# Side-chain swaps in a minibinder against an acyl carrier protein

The starting design was an 85-residue helical minibinder that lay against an acyl carrier protein from Lysinibacillus. All structures and binding effects described here were computed, not measured.

Target sequence: MDNNIYEKILNILQEIRPDINFTSSEGLISNEILDSFDVITIISLIMEEFLIKIDVDDITPEYFDSVTNIVTLVQKNINHG

Starting binder: SRYELILYVLFKLFGFSSPDEAAEQIEKILEDEGFYDVAERLSGLDSPEEIKRYLEEVLEERGDELDPNLRRKLEIMVEYLEAEQ

Folding the sequences together gives this model.
């Protein structure tokens, strides 16, 4: 389960920013690697891919600062929705 | 809603203060992708309506030159500006 979620999220990220090696990147938000439009797109694609809704209150710098944290957010929302 | 998501990310998560700051980020993205002429024209526009209209023109007339992710970012900006009306 988690490996499938991880791979799907990685594919989404690599599709929108093929210039970034997400397997070795940290600080996606805190180091300004992703821009605001990147984040909007990522959230939209995640909701479509996993058929979930993400509450704006859960959209935090901490959740989007690493691939691992994005996976955690997605897993939380799959279980609730 | 999609508009609610756009607003939250721009103003709450990224801390923008105005549509001008969002437009400035679009300008930088366009420059990074090599669309210097578009970025220069965009920088000279002062109103949300002028900016929206110009970006719609770029999407319609030069859409085939835009990679899918750049096209998507311009569409998000247009969506944002449309709701600002």
């Amino acid at each position: 389960m988690d490996n499938n979620i991880y791979e799907k999220i990685l594919n989404i990220l690599q599709e929108i920013r093929p210039d970034i090696n997400f397997t070795s990147s940290e600080g996606l938000i805190s180091n300004e690697i992703l821009d605001s439009f990147d984040v909007i797109t990522i959230i939209s694609l995640i909701m479509e891919e996993f058929l979930i809704k993400i509450d704006v209150d859960d959209i935090t710098p901490e959740y989007f600062d690493s691939v691992t944290n994005i996976v955690t957010l997605v897993q939380k929302n799959i279980n609730h929705g | 809603s999609r508009y609610e998501l756009i607003l939250y990310v721009l103003f709450k998560l990224f801390g923008f203060s105005s549509p001008d700051e969002a437009a400035e980020q679009i300008e930088k993205i366009l420059e990074d992708e090599g669309f210097y002429d578009v970025a220069e024209r965009l920088s000279g526009l002062d109103s949300p309506e002028e900016i929206k209209r110009y970006l719609e023109e770029v999407l319609e007339e030069r859409g085939d030159e835009l990679d899918p992710n750049l096209r998507r970012k311009l569409e998000i900006m247009v969506e944002y500006l449309e709701a600002e009306q």

Binder helix 1 ran along a largely hydrophobic surface formed by target S36, F37, V39, I40 and I43, and also reached V56 and the I59–P61 stretch. Binder helices 2 and 5 flanked target F37, while binder K73 formed salt bridges with target D35 and D38. Each new design was made from, and compared with, the current lead.

## L10→F + D20→A

Following L10→F + D20→A, the binder was predicted to bind more strongly. Binder F10 kept leucine's contacts with target F37 and I40 and added S36, while binder L13 picked up target I29. Position 20 made no steady contact in either form. The larger ring plausibly filled the interface better, although neither swap was tested alone. Both were carried forward.

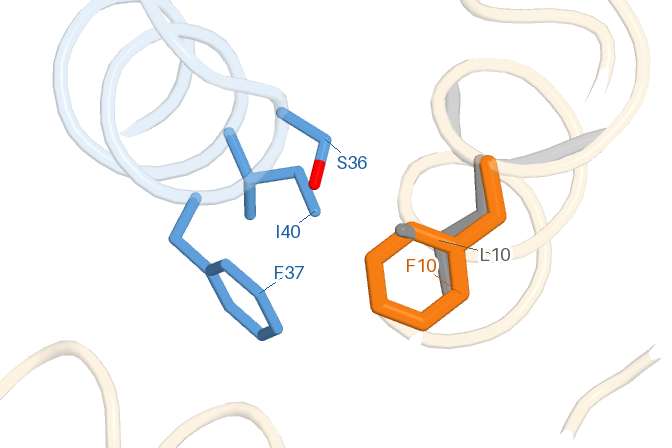
L10→F beside target S36, F37 and I40, with the old side chain gray, the new one orange and target residues blue. In every panel, a dashed line is a polar contact in that particular model; the description keeps to bonds found in a majority of the models.

## R53→A

The R53→A variant's predicted affinity was about that of the current lead. Neither side chain at this helix 4 position steadily touched the target, and the swap was not kept.

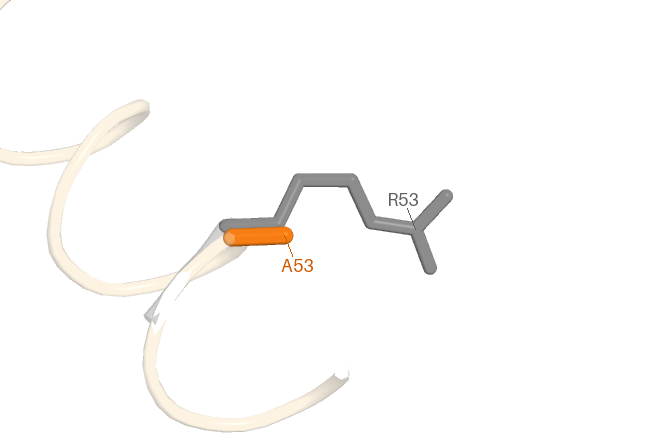
R53→A, with no target residue close enough to be drawn.

## R72→W

The R72→W variant was expected to bind much more weakly. Binder R72, on helix 5, had only grazed target E15, I16 and T41. With tryptophan, no reliable binding pose emerged, perhaps because this edge of the interface could not accommodate a broad, rigid ring.

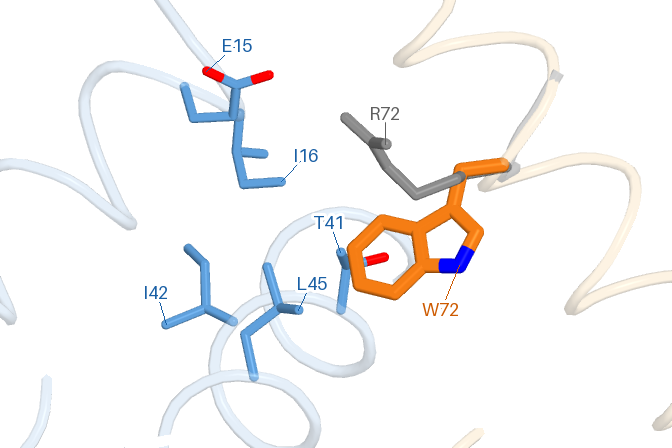
R72→W laid onto the earlier pose, near target E15, I16, T41, I42 and L45.

## F16→E

Predicted binding by the F16→E variant trailed that of the current lead. Binder F16, in a loop, had rested against target S36, whereas glutamate made no steady contact. Binder Q25 also lost a hydrogen bond to S36, and binder L13 lost target I29, suggesting that the ring supported neighboring contacts.

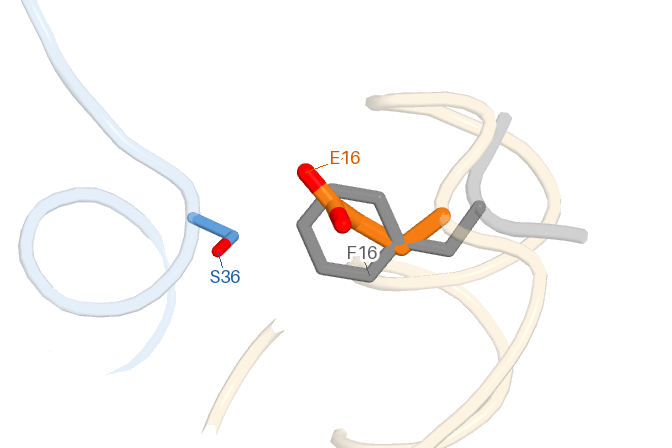
F16→E beside target S36.

## V9→E

With V9→E, modelled binding became far weaker. Binder V9 had nestled against target S36, V39 and I40, but glutamate touched V56 instead. Binder Y8 lost its hydrogen bonds to the target backbone, and new contacts by binder I6 and R72 did not compensate. Burying a charge on this hydrophobic patch was probably costly.

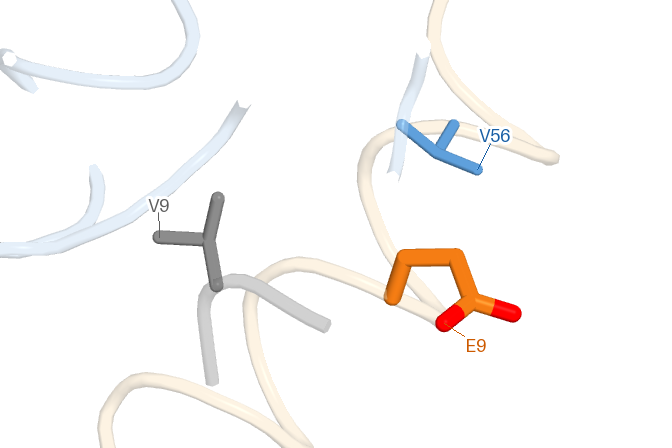
V9→E near target V56, with the old binder laid onto the new pose.

## R2→D + L5→Y + F10→W + F14→S

The computed affinity of R2→D + L5→Y + F10→W + F14→S was much lower, and the pose shifted. Binder D2 traded a hydrogen bond to target S44 for a salt bridge with K53, and binder Y5 moved from target I43 to V56. Binder W10 spread toward target I29, I59 and P61 but left F37. Binder S14 hydrogen-bonded to target S36 in place of the ring's packing on D35, S36 and V39. The new contacts apparently did not repay the rearrangement, and no single swap could be blamed.

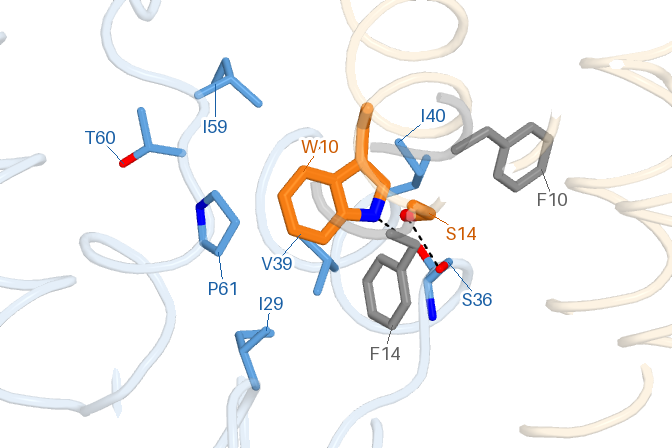
F10→W and F14→S near target I29, S36, V39, I40 and I59–P61, with the old binder laid onto the new pose.

## K73→V

The K73→V variant was expected to show far weaker binding. Although close to the positive target R17, binder K73 had paired with target D35 and D38 and lain against F37. Short, uncharged valine could not form those salt bridges, which may explain why no dependable pose was found.

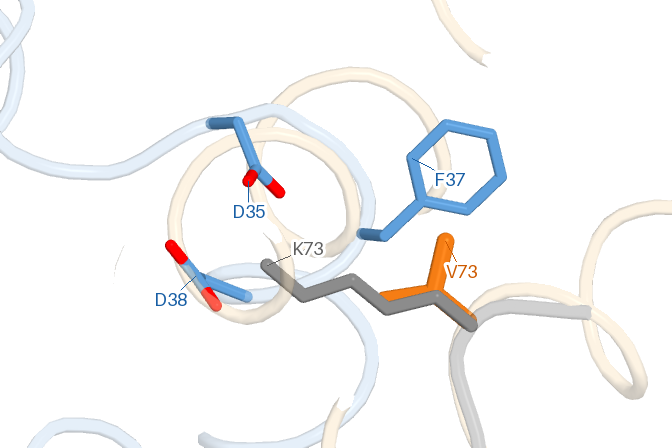
K73→V laid onto the earlier pose, near target D35, F37 and D38.

## R72→K

Modelled binding by the R72→K variant resembled that of the current lead. Lysine settled against target T41, which arginine had only brushed, and binder F14 gained target I29. Unlike tryptophan, another flexible cation seemed acceptable here, but it was not adopted.

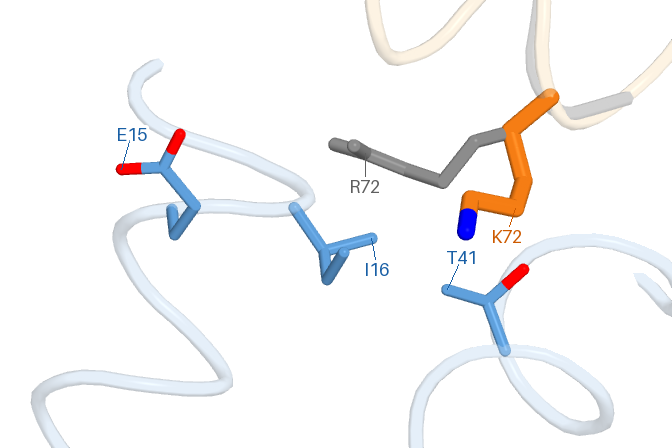
R72→K near target E15, I16 and T41.

## F14→Q

After F14→Q, the binder was predicted to bind far more weakly. Binder F14 had covered target D35, S36 and V39, while glutamine reached only S36. A polar, flexible side chain was apparently a poor substitute for the ring's broad surface.

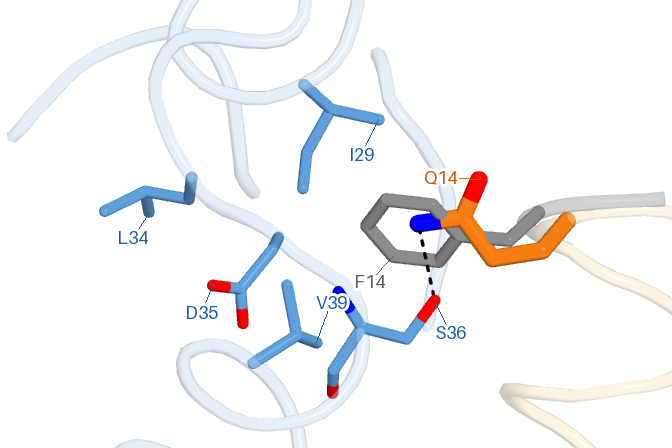
F14→Q near target I29, L34, D35, S36 and V39.

## V9→L

The V9→L variant's predicted affinity was much lower. Leucine kept target I40 but exchanged S36 and V39 for I43 and I59. Binder L5, L13 and F16 lost contacts with target I43, I29 and S36, respectively. As both leucine and glutamate fared badly, this site seemed to require valine's compact shape as well as its hydrophobicity.

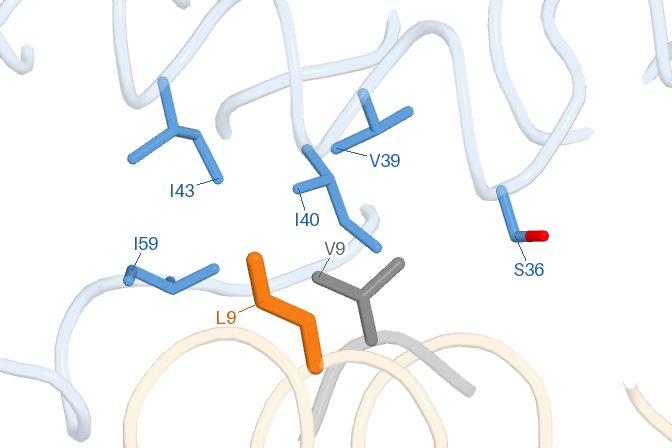
V9→L among target S36, V39, I40, I43 and I59.

## Y8→H

The Y8→H variant was expected to bind more strongly. Like tyrosine, binder H8 lay against target V56 and I59 and hydrogen-bonded to their backbone. Binder F14 gained target I29, but that had also happened with R72→K, so the contacts did not clearly explain the gain. This design became the current lead.

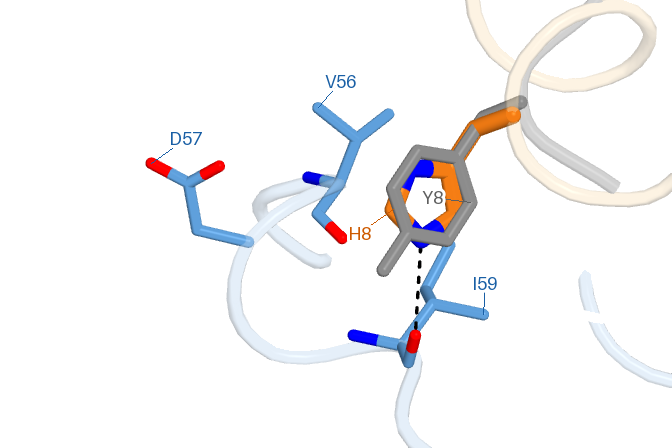
Y8→H beside target V56, D57 and I59.

## L13→Q + A22→M + N69→L + I76→Y

Computed binding by L13→Q + A22→M + N69→L + I76→Y fell far below that of the current lead, with no reliable pose. Binder L13, which had touched target T60 and P61, became polar. Binder N69 lost the amide that had bonded to the target I16 backbone, and bulkier residues replaced binder A22 and I76 beside target F37. Any of these could have contributed.

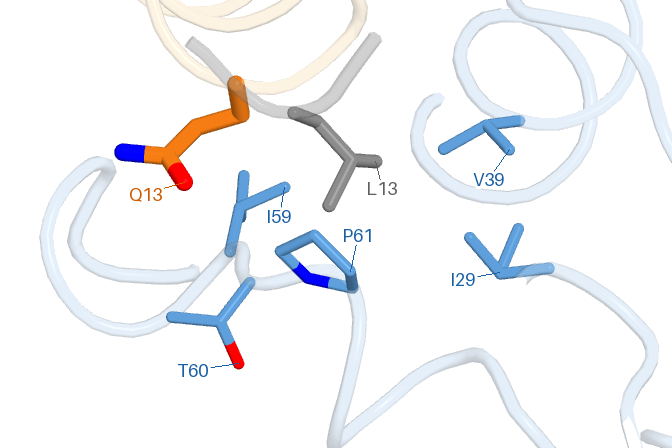
L13→Q near target I29, V39, I59, T60 and P61.

## E4→H + L5→I + I6→V + F14→L

Following E4→H + L5→I + I6→V + F14→L, predicted binding was much weaker. Binder H4 made no steady contact, I5 left target I43, and V6 touched target I40 and I43. Binder L14 retained only S36 from a target patch that had included I29, L34, D35 and V39. Hydrogen bonds from binder R2 and Q25 also disappeared. The loss at position 14 echoed F14→Q, but was not isolated here.

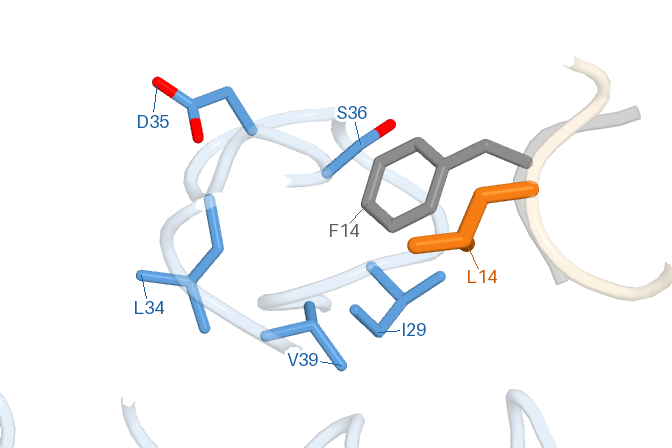
F14→L near target I29, L34, D35, S36 and V39.

## V9→I + F14→V + R72→K + I76→V

The modelled affinity of V9→I + F14→V + R72→K + I76→V was far lower, and no pose could be placed with confidence. R72→K alone had been neutral. Suspicion therefore fell on the added bulk at binder position 9, against target V39 and I40, and the smaller side chains at 14 and 76, which had covered target S36 and F37, respectively.

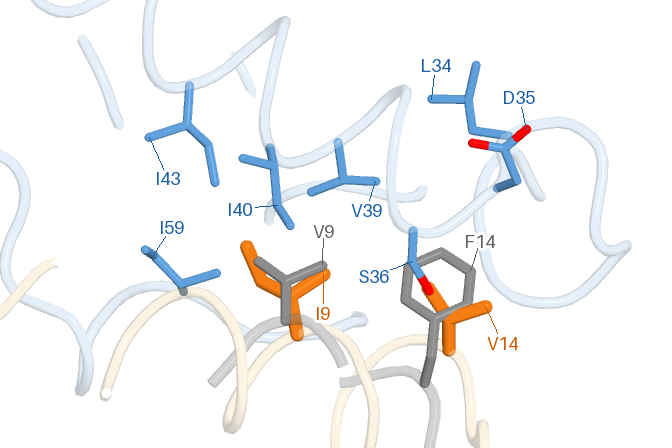
V9→I and F14→V near target L34, D35, S36, V39, I40, I43 and I59.

## L13→Y

The L13→Y variant was expected to bind much more weakly. Tyrosine kept target T60 and P61, added I29, V39, I59 and F64, and hydrogen-bonded to the T60 backbone. However, binder F14 lost target I29 and L34, and binder Q25 lost target D35. The larger residue may have gained its contacts by unseating other parts of the binder.

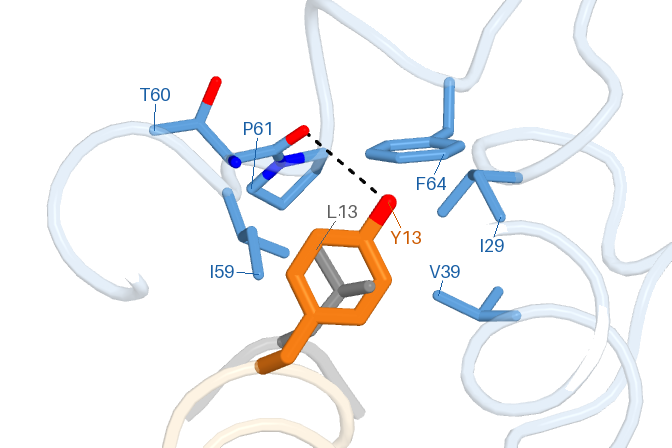
L13→Y among target I29, V39, I59, T60, P61 and F64.

## K12→Y + A22→V + I26→L + E57→R

Predicted binding by K12→Y + A22→V + I26→L + E57→R surpassed that of the current lead. Binder Y12 newly grazed target I59. On helix 2, binder V22 brushed target F37 and L26 packed against it, much as their predecessors had, while position 57 still made no steady contact. Binder F16 and Q25 stopped packing against target S36 and F37, respectively. These changes did not account for the gain or single out a swap, and all four were carried forward.

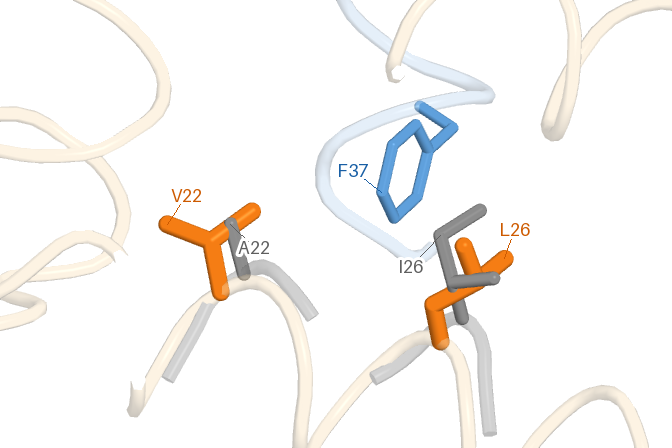
I26→L and A22→V beside target F37.

## Q25→E + F35→L

With Q25→E + F35→L, the binder was predicted to bind about as strongly as before. Binder E25 preserved the hydrogen bonds to target S36 and touched F37, but placed a negative charge near target D35, so gain and cost may have cancelled. Binder loop position 35 had no steady contact. Neither swap was kept.

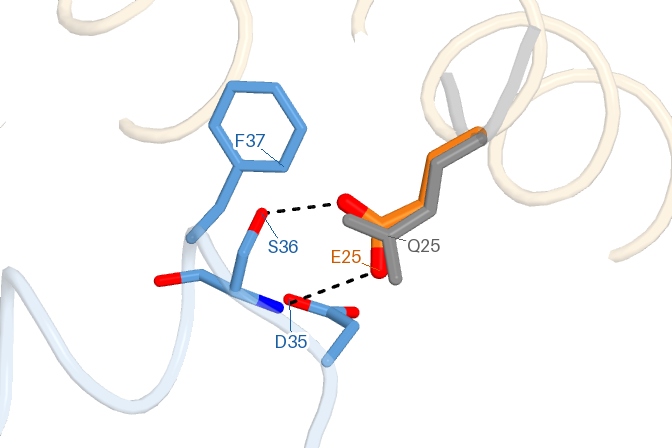
Q25→E near target D35, S36 and F37.

## Q25→E + S47→E

The computed affinity of Q25→E + S47→E was likewise about unchanged. Binder E25 behaved as before, and binder loop position 47 made no steady contact with either side chain. The current lead stayed in place.

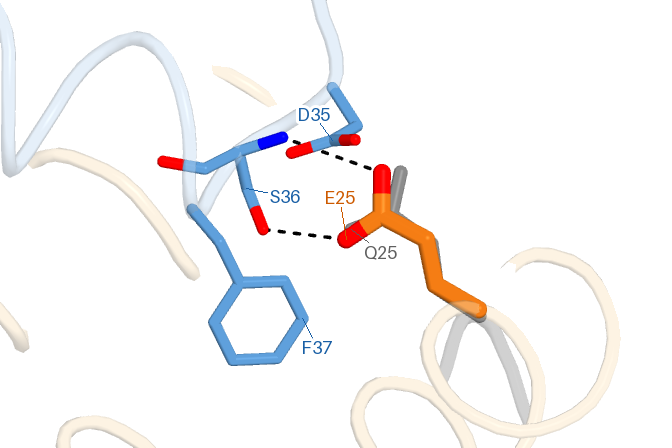
Q25→E, from the design with S47→E, near target D35, S36 and F37.

## H8→Y + L13→A + V22→A + L26→K

The H8→Y + L13→A + V22→A + L26→K variant was expected to show far weaker binding, and it yielded no trustworthy pose. Besides reversing two adopted swaps, it truncated binder L13, which had covered target I59–P61, and put a charge where binder L26 had met target F37. Lost hydrophobic packing was a plausible cause, though the effects could not be separated.

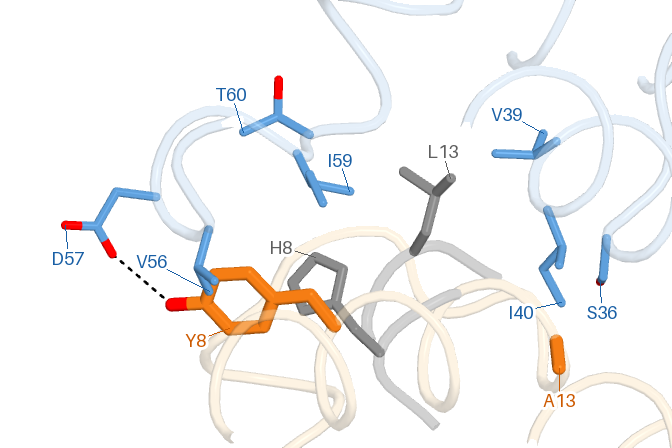
H8→Y and L13→A near target S36, V39, I40, V56, D57, I59 and T60.

## The resulting design and the target's preferences

The best design carried Y8→H + L10→F + K12→Y + D20→A + A22→V + I26→L + E57→R. It had a confidently modelled interface and was predicted to bind far more strongly than the starting design.

Final binder: SRYELILHVFFYLFGFSSPAEVAEQLEKILEDEGFYDVAERLSGLDSPEEIKRYLERVLEERGDELDPNLRRKLEIMVEYLEAEQ

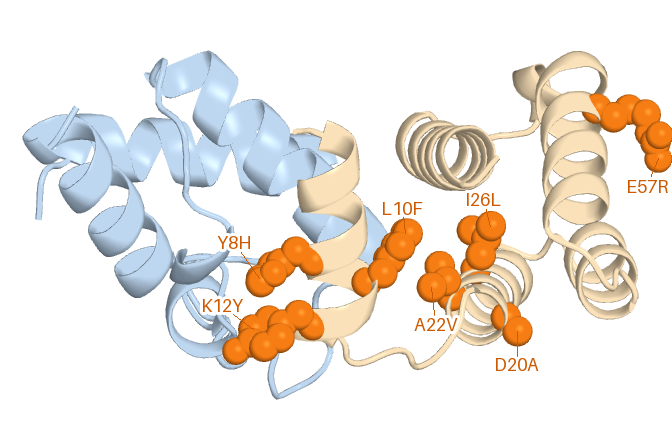
The whole final complex, with the target pale blue, the binder pale orange and side chains that differ from the start as orange spheres.

The predictions favored closely fitted hydrophobic side chains on binder helix 1: compact valine at 9 against target V39 and I40, leucine at 13 against I59–P61, and phenylalanine at 14 across I29, L34–S36 and V39. Phenylalanine at 10 and nonpolar residues at 26, 76 and 77 surrounded target F37 in the best design, although their individual contributions were not isolated.

Among polar contacts, the predictions favored histidine at binder position 8 for the target V56 and I59 backbone, and lysine at 73 for target D35 and D38. Glutamine or glutamate served at 25 for target S36, and arginine or lysine at 72. They disfavored extra bulk at 9 or 13, tryptophan at 72, glutamate at 9 or 16, and loss of the ring at 14 or the charge at 73. Additional contacts did not by themselves improve predicted binding, especially when existing ones were displaced.